Target, a phage tail assembly protein from Nevskia sp. (possibly one domain of it): MKTITGTLRDGITISGKTHLEFELREPTTDDLFEAEDEAGTDTPLKFNGAVIARTLVRCGTFNGPFTFQMIRKLTRRDYVTLSNAMKEAEKLGEG

Starting binder, a nanobody: EVQLVESGGGLVQTGDSLRLSCAASGSTSNFYSMAWFRQAPGKQRELVARVFSDGYTTYADFAKVRFTISRDTAKQTVYLQMSSLRPEDTAVYYCAVAYRNDQYWGQGTQVTVSS

The two are predicted to dock like this:
């Protein structure tokens, strides 16, 4: 099982503390199906956000539970950072 | 509504083993992960271990060697096998899950380790 790590520019703020360093696990096909069920069809941003919420392992000192609401509060730049990291995690599973 | 019921806590001696269980019930089974947290008196709640829907596990440093998280996918039940217990492990142990915008927490089960 492989994970990808990275750093957010603006971070996730939880209980007044801002967390920057994240770790994502590789999504499975089941994660994608469940995210589709959660987000509905024709909602690519919400779909990708649900996959991120399901696969975040930790961010800074926060070890979850992560919710979709936390993903909704990301800056656009940080959302793109996590989305790119998720694509990299998929490639590690192939190699 | 999701309900979490922990069991298996109790009073044990240093060096003993103990197995905690947490059964999830309610209208959904699509949790992102299932986790154990603990809180000792006067301390902040801290992660012990988490298992994701794909079987990926993560552990706090203090738990990596002595504790094992596992799940029964058919029963939506998560377990924590604790070995070589120490007085420092004394705490209330909580089960936690998340789905969509909600977190769900159990009421906790007390683990007390005497010298």
């Amino acid at each position: 099982m492989k994970t990808i790590t990275g750093t957010l520019r603006d971070g996730i703020t939880i209980s007044g503390k801002t967390h920057l360093e994240f770790e994502l696990r590789e999504p499975t096909t089941d994660d994608l199906f469940e995210a589709e069920d959660e987000a509905g069809t024709d909602t690519p941003l919400k779909f990708n956000g649900a996959v991120i919420a399901r696969t975040l392992v930790r961010c800074g000192t926060f070890n979850g539970p992560f919710t979709f609401q936390m993903i909704r509060k990301l800056t656009r730049r940080d959302y793109v950072t996590l989305s790119n990291a998720m694509k990299e995690a998929e490639k590690l599973g192939e190699g | 509504e999701v309900q979490l019921v922990e069991s298996g806590g109790g009073l044990v001696q240093t060096g003993d083993s103990l197995r905690l269980s947490c059964a999830a019930s309610g209208s959904t089974s699509n949790f992102y992960s299932m986790a154990w947290f603990r809180q000792a008196p006067g301390k902040q709640r801290e992660l012990v271990a988490r298992v994701f829907s794909d079987g990926y596990t993560t552990y706090a440093d203090f738990a990596k060697v002595r504790f094992t998280i596992s799940r029964d996918t058919a029963k939506q039940t998560v377990y924590l096998q604790m070995s070589s217990l120490r007085p420092e492990d004394t705490a209330v142990y909580y089960c936690a899950v998340a789905y969509r915008n909600d977190q769900y927490w159990g009421q906790g089960t007390q683990v007390t380790v005497s010298s």

The site took in the target's helical residues Asp30, Asp31, Glu34, Glu38, Ala53 and Arg54, strand residues Arg25 and Val57, the nearby Met1, Thr28 and Leu56, and the stretch from Asn63 to Gln69. Residues are numbered sequentially along each chain, without an antibody scheme. All structures and outcomes here were computed, and none was measured. Every swap was in the binder, and each mutant was built on and compared with the baseline, the best design up to that point.

The first mutant combined Arg100→Ser and Gln103→Tyr in CDR3. Arg100 had lain against target Glu38 and hydrogen-bonded to the backbones of Glu38 and Phe68, while Gln103 had bonded to the backbone of target Pro65. The modelled interaction got much weaker, and the complex was too uncertain to read new contacts from. Serine may have been too short to reach Glu38, or tyrosine too bulky beside Pro65.

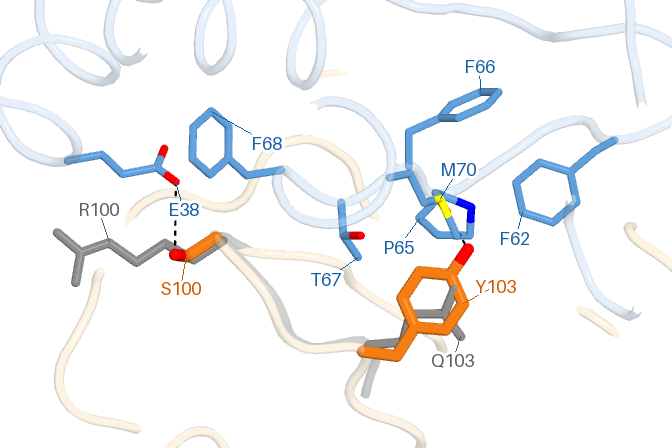
Arg100→Ser and Gln103→Tyr near target Glu38, Pro65 and Phe68, with old side chains gray, new ones orange and target residues blue. These views use one predicted model apiece and draw its polar contacts as dashes; the text goes by what most predictions agree on, which may be fewer bonds.

Ala98→Ile enlarged a CDR3 residue resting on target Pro65, and Arg100→His replaced the partner of target Glu38 and Phe68. This gave a far weaker modelled interaction, with no dependable placement. Isoleucine could have crowded the proline, and histidine lacks arginine's reach and reliable positive charge.

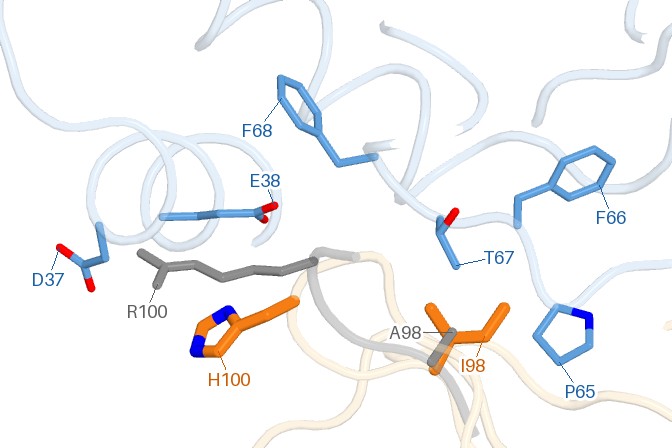
Arg100→His and Ala98→Ile, overlaid on the baseline pose, near target Glu38, Pro65 and Phe68.

In CDR2, Ser53→Asn was paired with Tyr56→Lys. The serine had hydrogen-bonded to target Asp31, and the tyrosine had covered target Met1, Thr3, Arg25 and Val57. The modelled interaction weakened sharply and the binder found no clear position. Lysine might have been repelled by Arg25, or asparagine might have needed more room than serine.

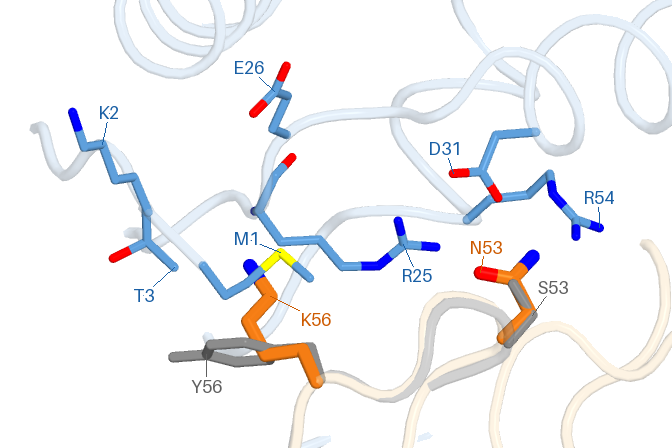
Tyr56→Lys and Ser53→Asn, overlaid on the baseline pose, near target Met1, Arg25 and Asp31.

Phe52→Asp removed a CDR2 ring that sat against target Arg25, Leu56 and Val57. With it came Asn101→Tyr, at a CDR3 residue bonded to the backbone of target Gln69. The modelled interaction was much weaker, and its geometry unresolved. Burying a carboxylate against leucine and valine is usually costly, though the tyrosine may also have contributed.

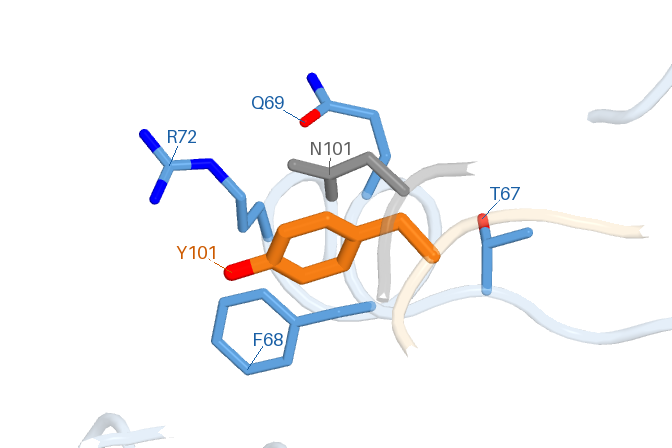
Asn101→Tyr, overlaid on the baseline pose, near target Gln69 and Arg72.

Arg100→Trp and Asn101→Leu put hydrophobic side chains at the CDR3 positions that had bonded to target Glu38, Phe68 and Gln69. A large weakening of the modelled interaction followed, without a trustworthy arrangement. Nonpolar groups were probably a poor match for the glutamate and the exposed backbone there.

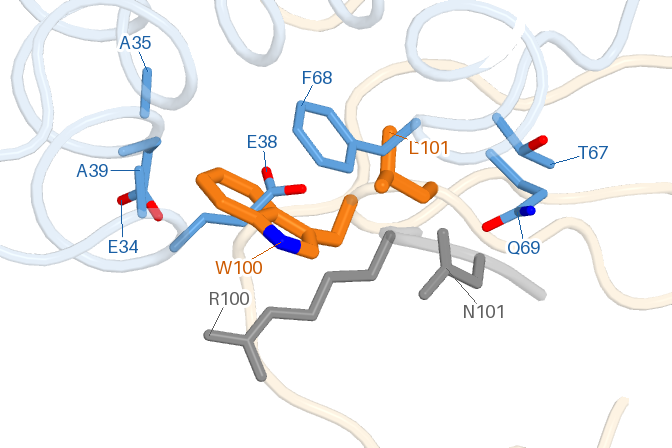
Arg100→Trp and Asn101→Leu, overlaid on the baseline pose, near target Glu38, Phe68 and Gln69.

One mutant carried Tyr32→Lys, Asp54→Gln and Tyr99→Leu. In CDR1, Tyr32 had hydrogen-bonded to target Glu38 and nestled against Ala53, Arg54 and Thr67. CDR2's Asp54 had touched target Thr28 and formed a salt bridge with Arg25, while CDR3's Tyr99 only grazed Glu38. The modelled interaction became far weaker and the docking uncertain. Losing Tyr32's ring and hydroxyl was a plausible cause, as was losing the charge at 54.

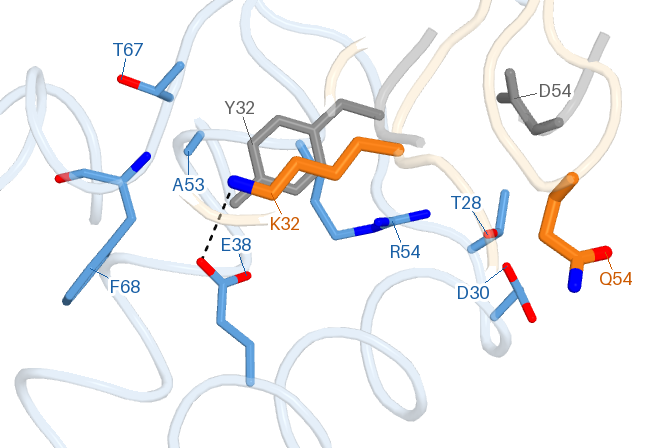
Tyr32→Lys and Asp54→Gln near target Thr28, Glu38, Ala53 and Arg54.

Asp54→Glu, Asn101→Asp and Gln103→Ala altered the residues that had engaged target Arg25, Gln69 and Pro65, respectively. The modelled interaction got stronger, and all three swaps entered the baseline. Asp101 kept the bond to Gln69's backbone and added a salt bridge with target Arg72. Ala103 still touched Pro65, without the hydrogen bond. Glu54 lost the Arg25 bridge and lay against target Thr28 and Asp30, near the like charges of Asp30 and Asp31, while binder Tyr56 left target Thr3. The new bridge may have outweighed these costs, but no swap was tested alone.

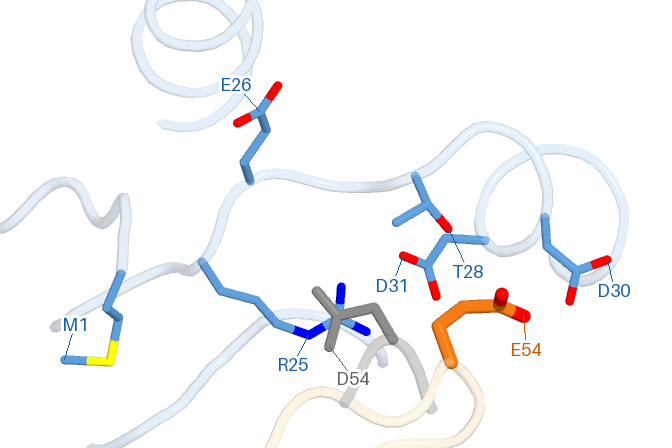
Asp54→Glu near target Arg25, Thr28, Asp30 and Asp31.

On this baseline, Phe52→Asp was combined with Asp101→Leu, replacing the ring on target Leu56 and Val57 and the acid that engaged target Gln69 and Arg72. The modelled interaction came out far weaker, with no settled binding mode. Each swap seemed mismatched, putting charge on a nonpolar patch or a hydrocarbon among polar partners.

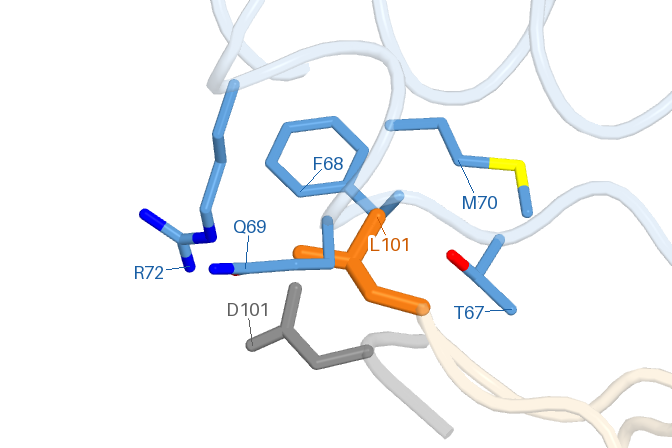
Asp101→Leu, overlaid on the baseline pose, near target Gln69 and Arg72.

Tyr32→Arg, Ser53→Asp and Val97→Ile came next. Tyr32 still lay between target Glu38 and Arg54, whereas Ser53 now only brushed target Asp31 and Arg54, and CDR3's Val97 hardly met target Pro65. The modelled interaction weakened greatly, leaving no interpretable contacts. The new arginine may have been repelled by target Arg54, and the aspartate by target Asp31.

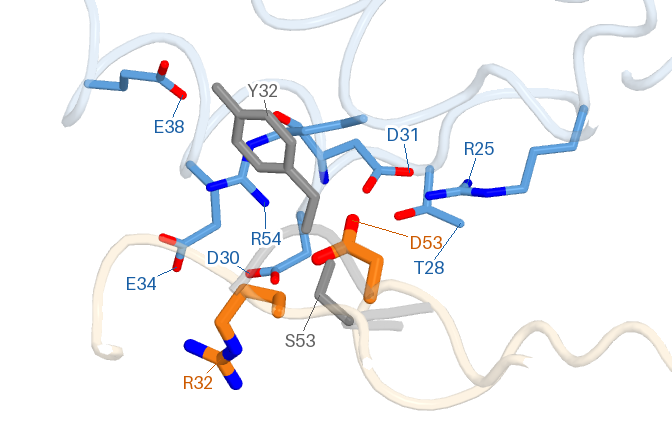
Tyr32→Arg and Ser53→Asp, overlaid on the baseline pose, near target Asp31, Glu38 and Arg54.

Tyr32→Arg was also tried with Glu54→Asp, changing the hydrogen-bond partner of target Glu38 and shortening the acid beside target Thr28 and Asp30. The result was a much weaker modelled interaction and an unreliable complex. Since Asp54 had been compatible with the starting interface, losing the tyrosine was the likelier cause.

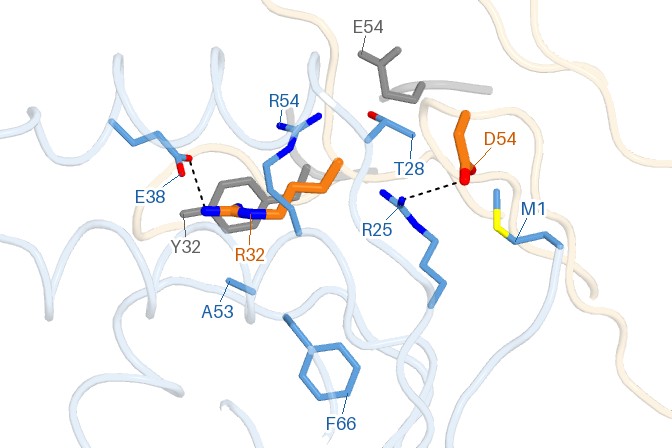
Tyr32→Arg and Glu54→Asp near target Arg25, Thr28, Glu38 and Arg54.

Phe52→His offered a smaller, polar ring to target Arg25, Leu56 and Val57, while Asp101→Pro removed the partner of target Gln69 and Arg72. The modelled interaction fell to a far weaker level, with the binder's position in doubt. Histidine probably covered the nonpolar patch less well, and proline, which cannot form a salt bridge, may have distorted CDR3.

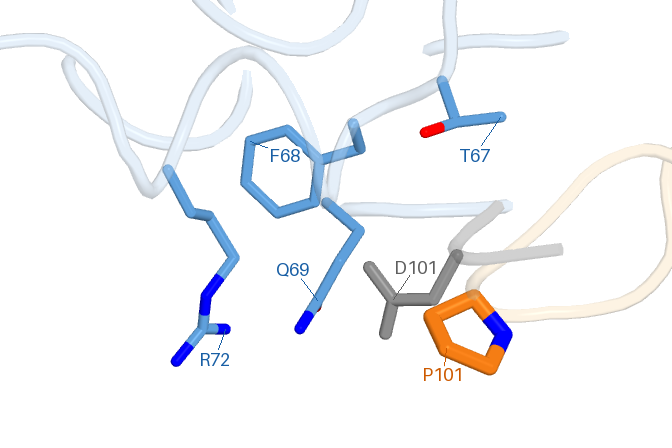
Asp101→Pro near target Gln69 and Arg72.

Thr28→Val changed a CDR1 residue with no steady target contact, and Tyr99→Met one that only skimmed target Glu38 and Arg54. The modelled interaction strengthened, so both swaps were carried forward. Val28 made no steady contact either, and Met99 just grazed target Thr67 and Phe68. However, binder Tyr32 and Arg100 now pressed against Phe68, and Arg100 formed a salt bridge with Glu38. Binder Asn30 lost target Glu34, and Asp101 lost its bond to Gln69's backbone. The benefit seemed indirect, perhaps from neighbouring side chains settling more closely.

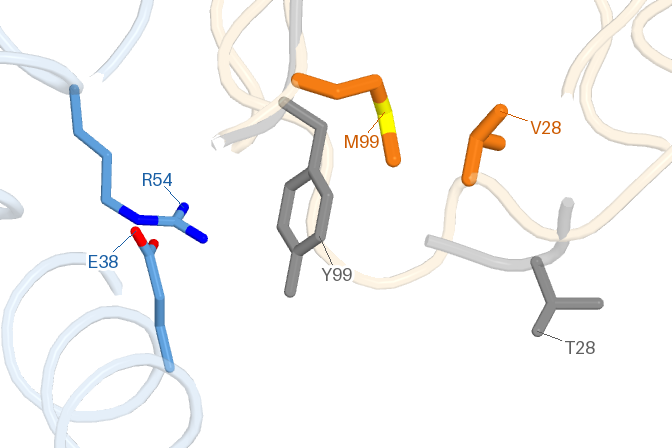
Tyr99→Met and Thr28→Val, with target Glu38 and Arg54.

Arg50→Asn and Tyr56→Thr shortened two CDR2 side chains. Arg50 had hydrogen-bonded to the backbones of target Val57 and Asn63, and Tyr56 had rested on target Met1 and Arg25. A stronger modelled interaction resulted, and this mutant became the baseline. Asn50 had no lasting contact, while Thr56 kept both of tyrosine's partners. Binder Thr58 gained contact with Met1, and Glu54 lay against target Asp30. Less bulk may have let CDR2 sit closer, although the contacts did not clearly explain the gain.

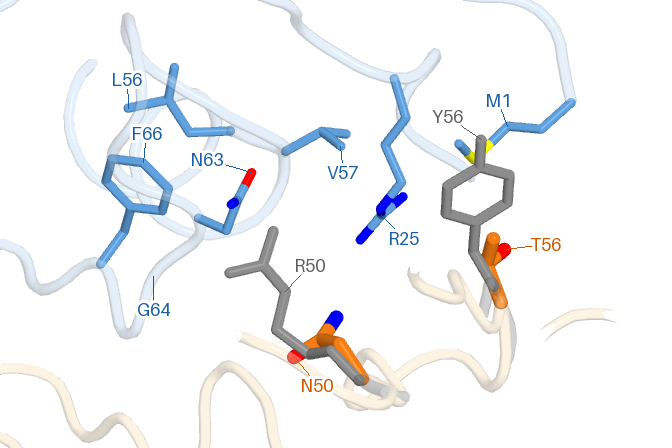
Tyr56→Thr and Arg50→Asn near target Met1, Arg25, Val57 and Asn63.

Phe31→His, Glu54→Asp and Thr56→Ser were made together. Phe31 in CDR1 had scarcely touched target Arg54, Glu54 had regained the salt bridge with target Arg25, and Thr56 had met Met1 and Arg25. The modelled interaction was far weaker, and no convincing complex emerged. The shorter CDR2 side chains may have loosened the contact around Arg25, or Phe31 may have supported its own loop.

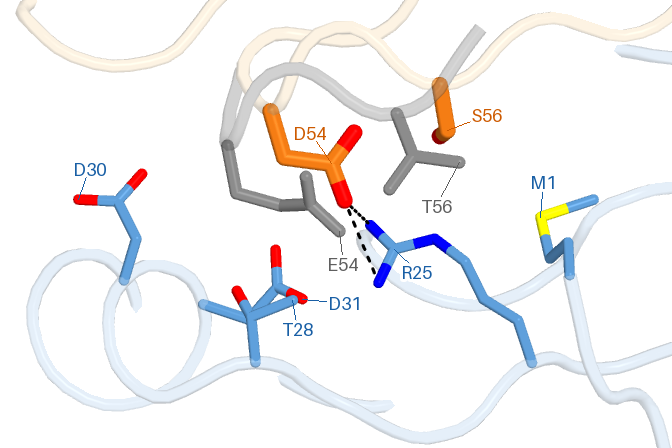
Glu54→Asp and Thr56→Ser near target Met1, Arg25 and Asp30.

Tyr32→Trp, Arg100→Asn and Asp101→Gly changed both partners of target Glu38 and Phe68, along with a residue now hydrogen-bonded to target Gln69. The modelled interaction weakened markedly and could not be placed reliably. Tryptophan lacks tyrosine's hydroxyl and asparagine lacks arginine's charge, so Glu38 was probably left poorly paired. Glycine may also have loosened the loop.

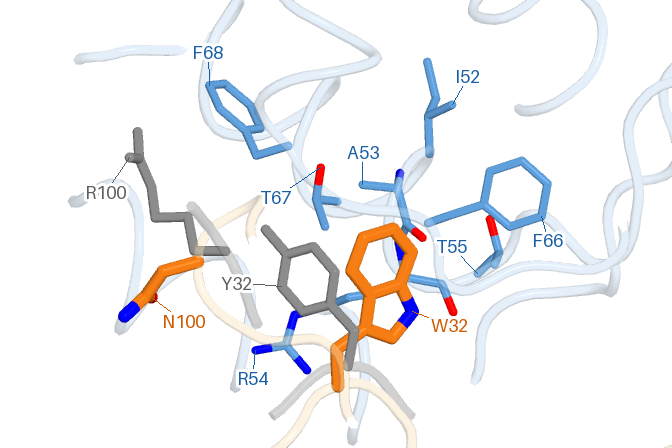
Tyr32→Trp and Arg100→Asn, overlaid on the baseline pose, near target Ala53, Arg54 and Phe68.

Phe52→Leu replaced the ring lying on target Arg25, Arg54, Leu56 and Val57, and Ser53→Asn replaced a hydroxyl now bonded to target Arg54. Much weaker was the verdict on the modelled interaction, whose geometry stayed unclear. Hydrophobicity alone may not substitute for a flat ring, but Asn53 had also appeared in an earlier weaker mutant and could have been responsible.

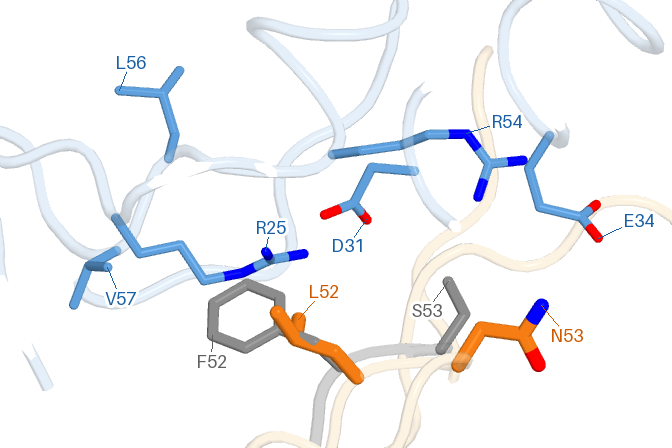
Phe52→Leu and Ser53→Asn, overlaid on the baseline pose, near target Arg25, Arg54, Leu56 and Val57.

The best design carried Thr28→Val, Arg50→Asn, Asp54→Glu, Tyr56→Thr, Tyr99→Met, Asn101→Asp and Gln103→Ala. Its predicted interface was confident, and its modelled interaction far stronger than the starting binder's.

Its sequence: EVQLVESGGGLVQTGDSLRLSCAASGSVSNFYSMAWFRQAPGKQRELVANVFSEGTTTYADFAKVRFTISRDTAKQTVYLQMSSLRPEDTAVYYCAVAMRDDAYWGQGTQVTVSS

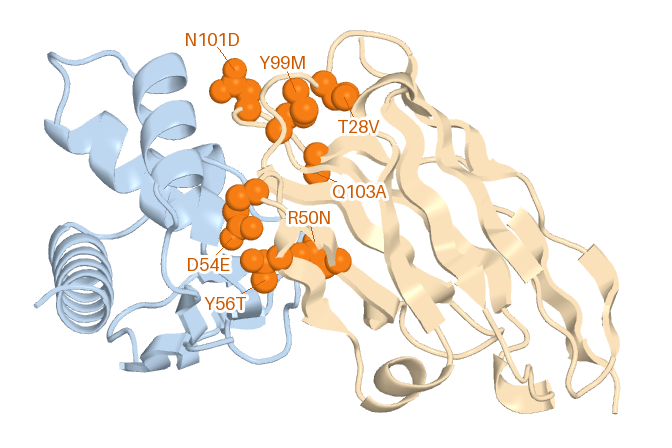
The whole final complex, with the target pale blue, the binder pale orange and side chains that differ from the start as orange spheres.

The predictions favored keeping three binder residues: Tyr32, with its ring against target Ala53, Arg54, Thr67 and Phe68 and its hydroxyl available to Glu38; Phe52, on target Leu56, Val57 and the flanking arginines; and Arg100, pairing with target Glu38 beside Phe68. Every mutant that replaced one was predicted to be far weaker, though always with other swaps present.

Around these, the predictions favored a small serine at 53, glutamate at 54 toward target Arg25, threonine at 56 on target Met1, and aspartate at 101 near target Gln69 and Arg72. Binder Phe37, Ala98, Ala103 and Trp105 gave target Pro65 a nonpolar surround, and the long side chains at 50 and 103 were dispensable. They argued against positive charge or a larger ring at 32, polar residues at 52, larger side chains at 53, loss of the charge at 100, and hydrophobic residues, proline or glycine at 101.